# Designing a minibinder for the DUF4219 domain-containing protein of Araneus ventricosus

Target sequence: MAESQARIEMLNKRNFEIWKLQMEAVLIKNDRFTYLSEVAPPPEPKEAYGSWKIEDSKTKADLILCIQPIELNLVKYCLTAKDMWETLESTYLSKGPARKTNLLKSLL

Starting binder: SWLRRFLVVMFRRIERGGEGMSAEDVKEFFRQLARNFGVDYDEILSVFREIKRKAEEKGADPDAIEILEVLIELVRELEREEQ

All structures and outcomes here are computed; no affinity has been measured.

## Mutant 1

Does the starting binder gain or lose affinity with phenylalanine 6 to methionine, methionine 21 to phenylalanine and phenylalanine 37 to alanine?

It loses predicted affinity, so the starting binder remains the working design. Originally, Phe6 (helix 1) and Phe37 (helix 2) cover target Ala25, Val26 and Ile28. The mutant cannot be placed reliably, perhaps because this greasy patch needs those rings.

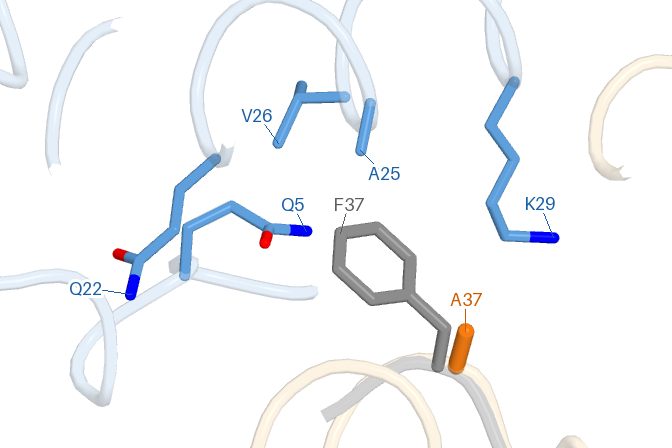
Phenylalanine 37 to alanine on the earlier pose, near target Ala25 and Val26 (old side chain gray, new orange, target blue). Here and below, any dashes link polar atoms that lie close in one sampled model; the description keeps to bonds found in a majority of the models.

## Mutant 2

Do arginine 5 to lysine and glutamate 19 to aspartate compromise recognition?

No, predicted recognition is about unchanged, and neither is kept. In helix 1, Lys5 rests on target Ile28 but lacks arginine's salt bridge to Asp31. Loop residue Asp19 approaches the like-charged target Glu17. A new bridge from binder Asp63 to target Lys100 may compensate.

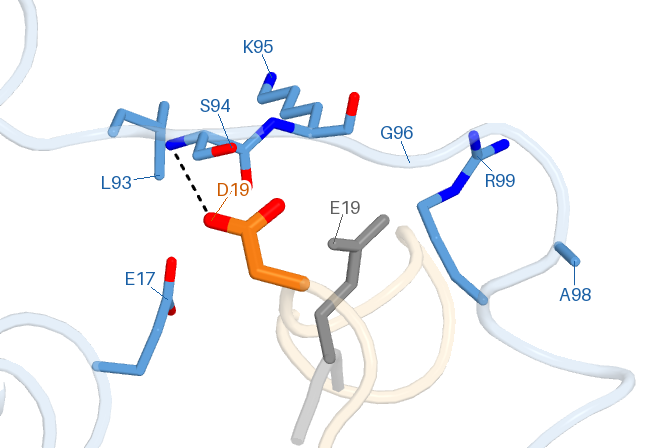
Glutamate 19 to aspartate, near target Glu17 and Arg99.

## Mutant 3

What binding change follows glycine 17 to alanine and glutamate 19 to aspartate?

None, in the prediction, so the working design stands. Ala17 only grazes the target, as glycine did, and Asp19 now hydrogen-bonds to target Asn102. Its shifting partners suggest a loosely held loop.

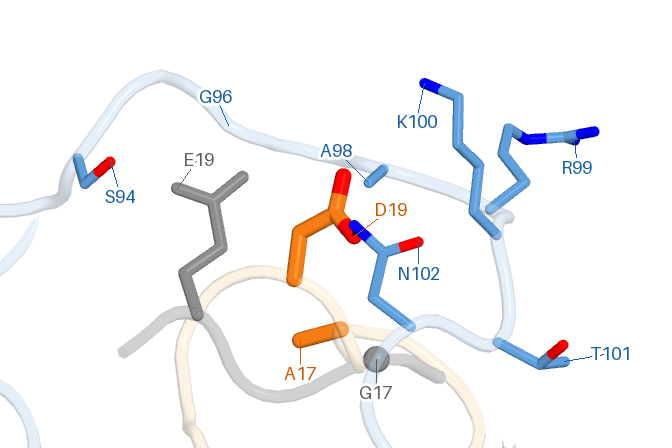
Glycine 17 to alanine and glutamate 19 to aspartate, near target Ala98 and Asn102.

## Mutant 4

I need a binder at least as good as the working design. Do arginine 5 to histidine and phenylalanine 6 to tyrosine deliver?

No, the mutant is predicted to fall short, and its placement is uncertain. Histidine may not reach target Asp31, and tyrosine's hydroxyl may suit nonpolar Ala25 and Ile28 poorly.

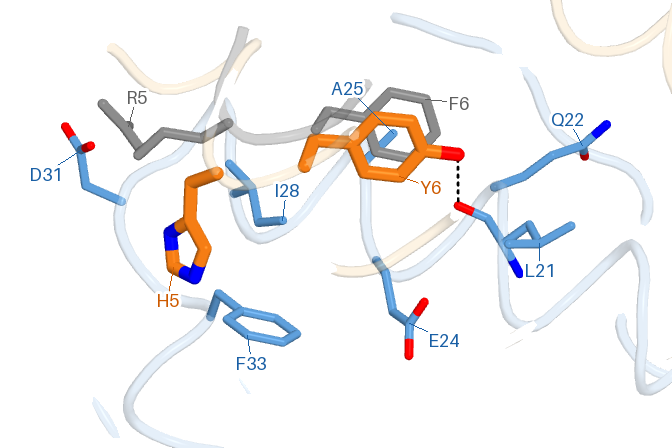
Arginine 5 to histidine and phenylalanine 6 to tyrosine, near target Ala25, Ile28 and Asp31.

## Mutant 5

Is affinity gained or lost with alanine 23 to isoleucine, phenylalanine 29 to tyrosine and leucine 71 to glutamine?

Predicted affinity is lost, and no dependable pose emerges. Phe29 in helix 2 had leaned on target Leu21, while the other two hardly reached the target. Added polarity there, or in helix 4, could be responsible.

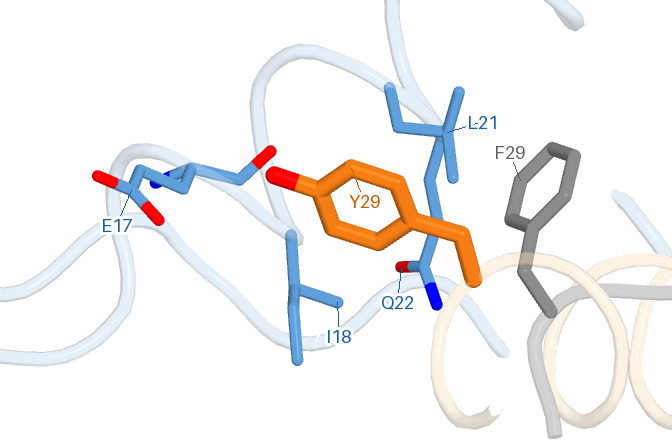
Phenylalanine 29 to tyrosine, near target Ile18 and Leu21.

## Mutant 6

Do arginine 13 to histidine and phenylalanine 29 to leucine compromise recognition?

No, predicted recognition improves, and this becomes the working design. In helix 1, Arg13 sat near the target's positive Lys20; histidine probably eases that repulsion and hydrogen-bonds to Glu17. Leu29 keeps target Leu21 and adds Gln22. Either mutation could carry the gain.

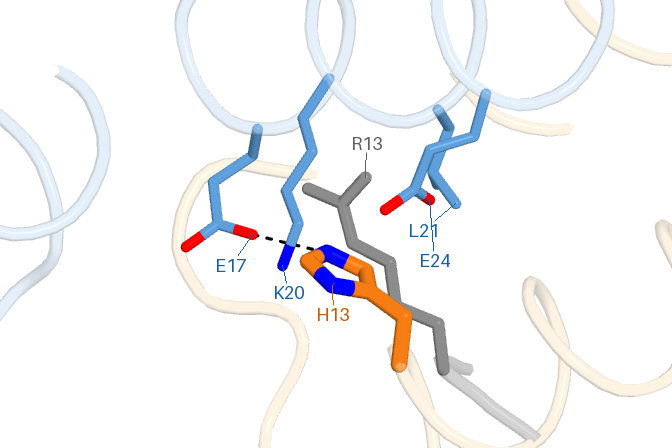
Arginine 13 to histidine, near target Glu17, Lys20 and Leu21.

## Mutant 7

What verdict describes binding after leucine 33 to glutamate and phenylalanine 37 to glutamine?

Decline, and the predicted drop is large. No credible pose remains. Phe37 had lain against target Val26 and Lys29. Leu33 had no steady target contact, so a charge there may instead disturb the binder's fold.

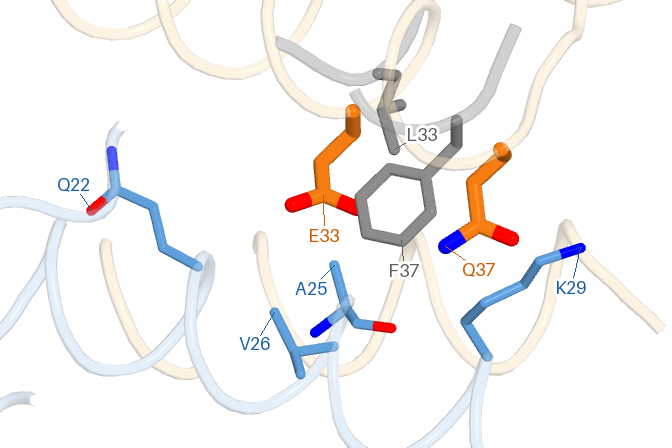
Leucine 33 to glutamate and phenylalanine 37 to glutamine on the earlier pose, near target Val26 and Lys29.

## Mutant 8

Do phenylalanine 6 to asparagine and glutamate 66 to methionine at least match the working design?

No, the prediction falls far short, without a trustworthy pose. Small, polar asparagine seems a poor substitute for a ring spanning target Leu21, Ala25 and Ile28. Glu66 in helix 4 had met target Leu104, so its replacement may also matter.

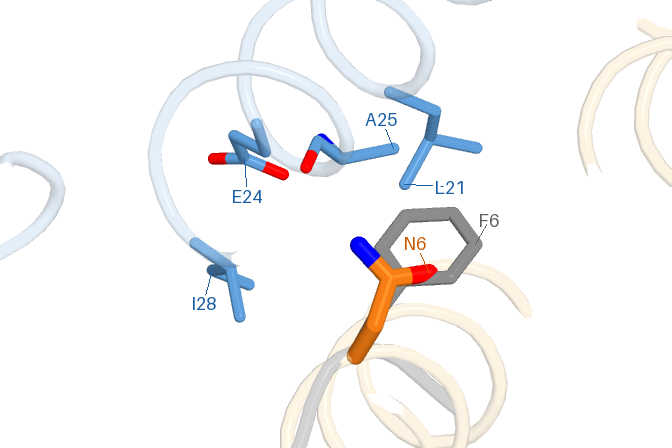
Phenylalanine 6 to asparagine on the earlier pose, near target Leu21, Ala25 and Ile28.

## Mutant 9

Does affinity rise or fall with methionine 21 to tyrosine and glutamine 32 to phenylalanine?

Predicted affinity rises greatly, and both mutations are carried forward. Loop residue Tyr21 lies against target Glu17 and Leu21. In helix 2, Phe32 trades glutamine's hydrogen bonds for packing against target Ala6, Ile8 and Gln22. Burying more surface plausibly outweighs those bonds.

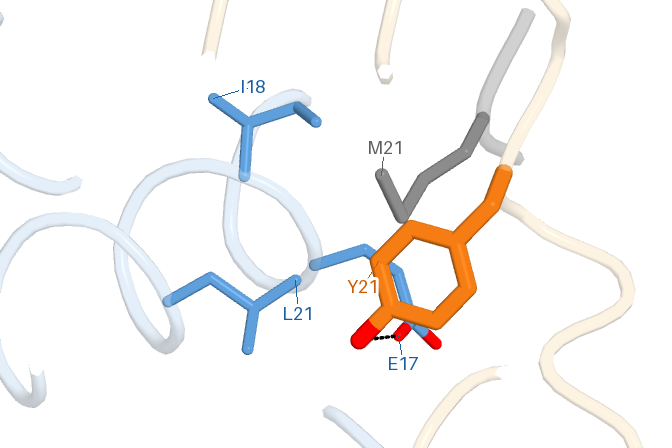
Methionine 21 to tyrosine, near target Glu17, Ile18 and Leu21.

## Mutant 10

Is recognition compromised by glutamate 73 to arginine and glutamate 77 to glycine?

No, it is predicted to be essentially unaffected, and neither is kept. Neither helix 4 glutamate touched the target steadily, and Arg73's new contact with target Leu107 apparently adds little.

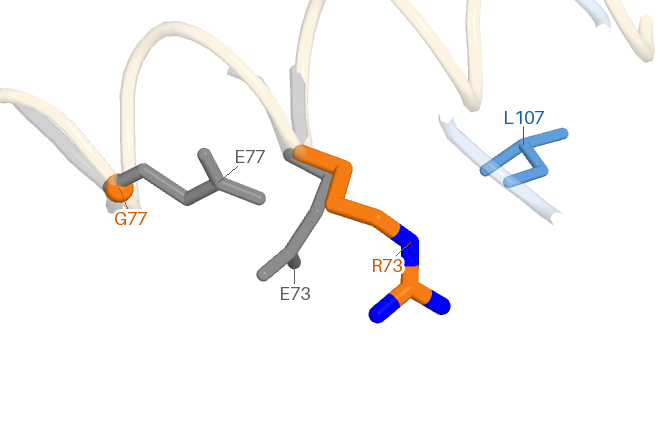
Glutamate 73 to arginine and glutamate 77 to glycine, near target Leu107.

## Mutant 11

How does binding respond to leucine 29 to proline and glutamate 77 to glutamine?

Decline, the prediction says. Pro29 keeps target Leu21 but loses Ile18, while Gln77 merely skims Leu107. Proline lacks a backbone NH and may distort helix 2.

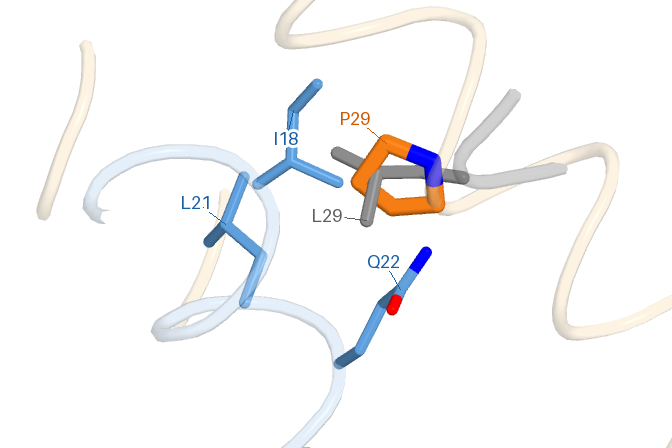
Leucine 29 to proline, near target Ile18 and Leu21.

## Mutant 12

Do glycine 18 to isoleucine, glycine 20 to lysine and valine 70 to alanine meet the working design's standard?

Yes, the mutant is predicted to surpass it, and takes its place. The binder's loop gains side chains: Ile18 reaches target Leu103 and Leu104, while Lys20 forms a salt bridge to target Glu17 and a backbone hydrogen bond to Lys100. These probably outweigh Ala70's reduced packing in helix 4.

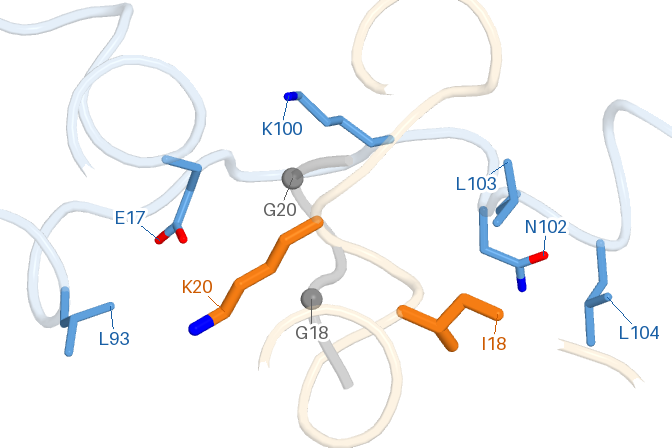
Glycine 18 to isoleucine and glycine 20 to lysine, near target Glu17, Leu103 and Leu104.

## Mutant 13

Do methionine 10 to tyrosine, isoleucine 14 to leucine and asparagine 36 to glutamate raise or lower affinity?

They lower predicted affinity sharply. In helix 2, Glu36 adds a salt bridge to target Arg7, and in helix 1, Tyr10 still meets Leu21. However, binder Asp25 and Leu29 leave target Ile18, and binder Ile18 leaves Leu104. These losses may outweigh the bridge.

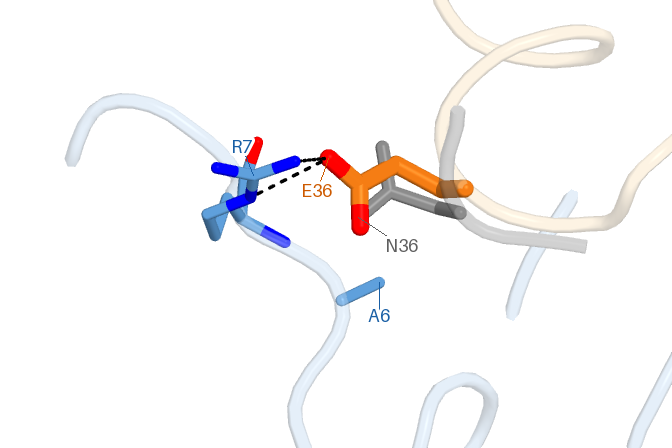
Asparagine 36 to glutamate, near target Ala6 and Arg7.

## Mutant 14

Do arginine 5 to lysine, histidine 13 to glutamate and aspartate 25 to alanine impair recognition?

No, predicted recognition holds roughly level, and none is kept. Glu13 pairs with target Lys20 but sits near the negative Glu24, histidine's hydrogen-bond partner, so the effects may cancel. Lys5 again lacks the bridge to target Asp31, and Ala25 preserves contact with target Ile18.

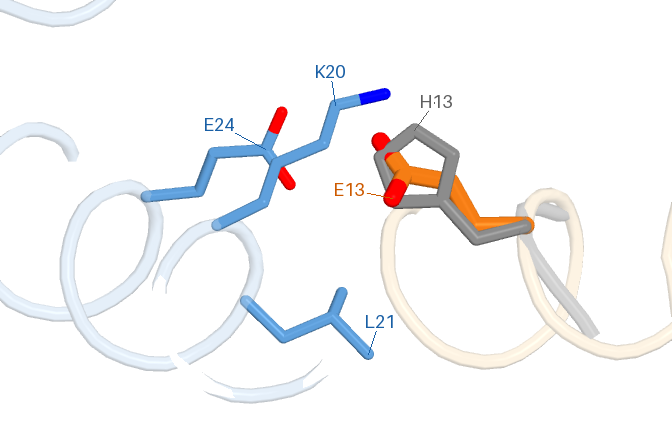
Histidine 13 to glutamate, with the old binder on the new pose, near target Lys20 and Glu24.

## Mutant 15

Which word sums up binding after glutamate 19 to asparagine, phenylalanine 32 to histidine and leucine 71 to alanine?

Decline, a steep one in the prediction. His32 retains target Gln22 but loses Ala6 and Ile8, suggesting that this site prefers a nonpolar ring. The pose also shifts, and trimming Leu71, which had no steady target contact, might loosen the binder's core.

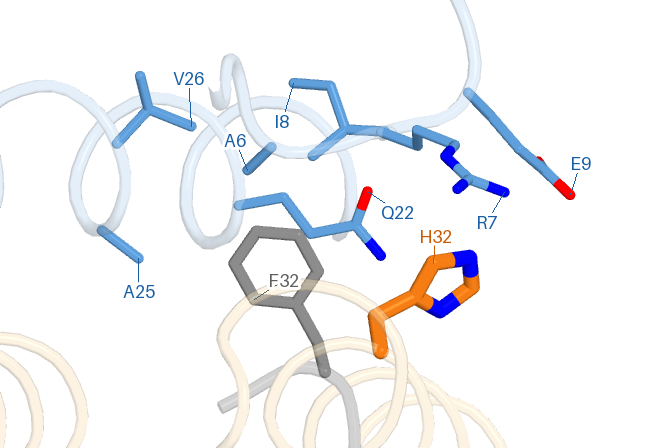
Phenylalanine 32 to histidine, near target Ala6, Ile8 and Gln22.

## Mutant 16

Do aspartate 25 to asparagine, valine 26 to threonine and leucine 29 to histidine clear the bar set by the working design?

No, predicted binding falls short. The pose moves as helix 2 changes, and Asn25 loses target Ile18. His29 still touches target Ile18 and Leu21, but its polar ring probably suits them less well than leucine.

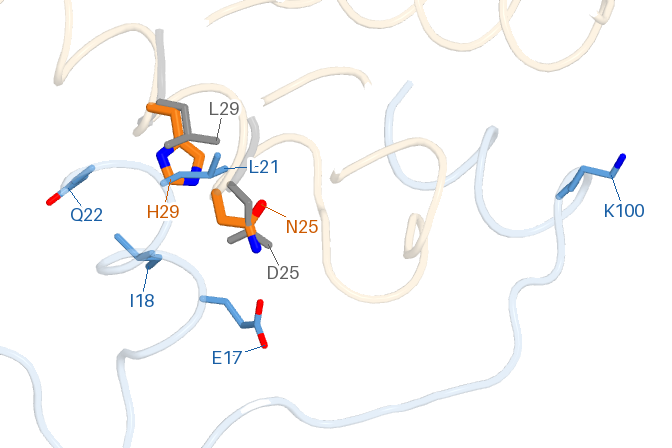
Aspartate 25 to asparagine and leucine 29 to histidine, near target Ile18 and Leu21.

## Mutant 17

Does the binder gain or lose affinity with alanine 23 to glutamine and glutamate 66 to arginine?

It gains predicted affinity and becomes the working design. Where Ala23 in helix 2 only brushed the target, glutamine hydrogen-bonds to Asn102, Ser106 and the Leu103 backbone. Arg66 just grazes target Leu108, making Gln23 the likelier contributor.

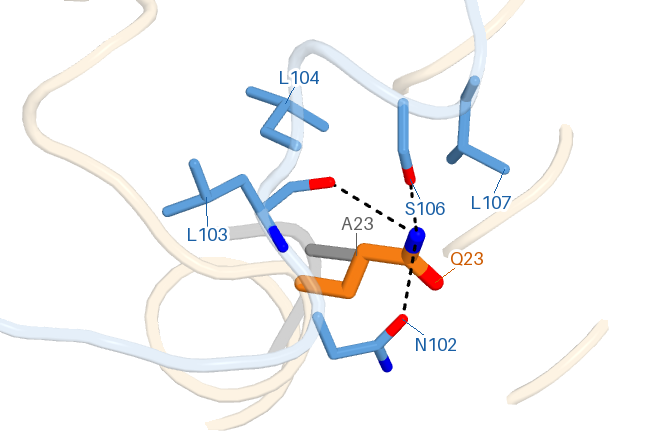
Alanine 23 to glutamine, near target Asn102, Leu103 and Ser106.

## Mutant 18

Do valine 9 to alanine and asparagine 36 to alanine compromise recognition?

Yes, severely in the prediction. In helix 1, Ala9 scarcely reaches target Ile28, which valine covered. Ala36 cannot make asparagine's hydrogen bond to the target's Arg7 backbone. Both losses probably matter.

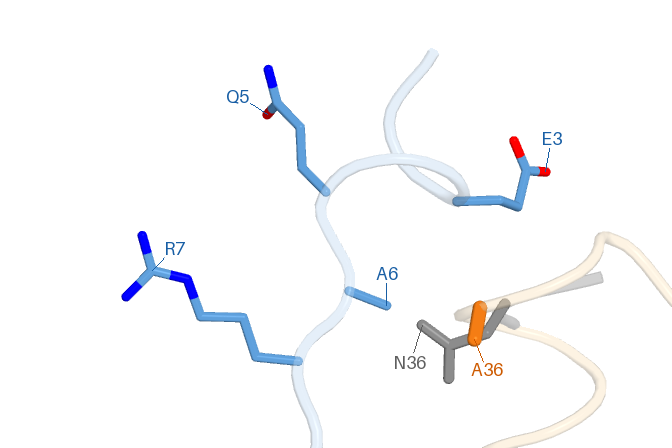
Asparagine 36 to alanine, near target Ala6 and Arg7.

## What this target wants

The best design combines the mutations of mutants 6, 9, 12 and 17, and is predicted to bind far better than the start.

Final sequence: SWLRRFLVVMFRHIERGIEKYSQEDVKELFRFLARNFGVDYDEILSVFREIKRKAEEKGADPDAIRILEALIELVRELEREEQ

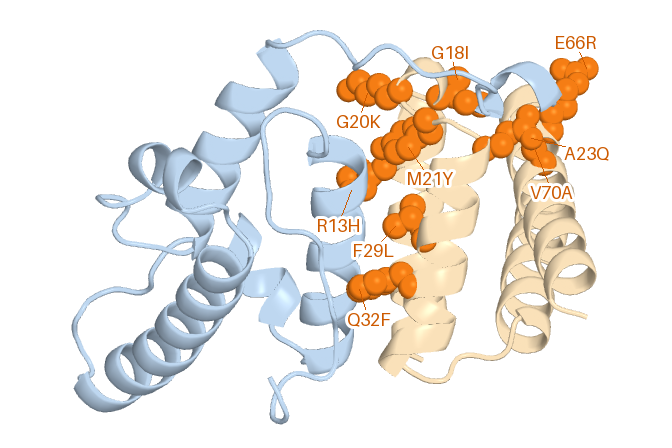
The final complex, with the target pale blue, the binder pale orange and mutated side chains as orange spheres.

The predictions favor nonpolar cover for the target's helical patch of Ile18, Leu21, Ala25, Val26 and Ile28, supplied by binder Phe6, Val9, Leu29 and Phe37. They also favor rings at binder positions 21 and 32, with Phe32 against target Ile8, and a greasy side chain at 18 for target Leu104.

Around this core, they favor matched polar groups on the binder: histidine or glutamate at 13 near target Lys20, lysine at 20 beside Glu17, glutamine at 23 for Asn102 and Ser106, and asparagine at 36 for the Arg7 backbone. Binder positions 5, 19, 73 and 77 tolerate some change.

They disfavor shrinking the nonpolar anchors or making them polar, proline within helix 2, and positive charge beside target Lys20. Because the mutations came in groups, each single-position preference remains an inference.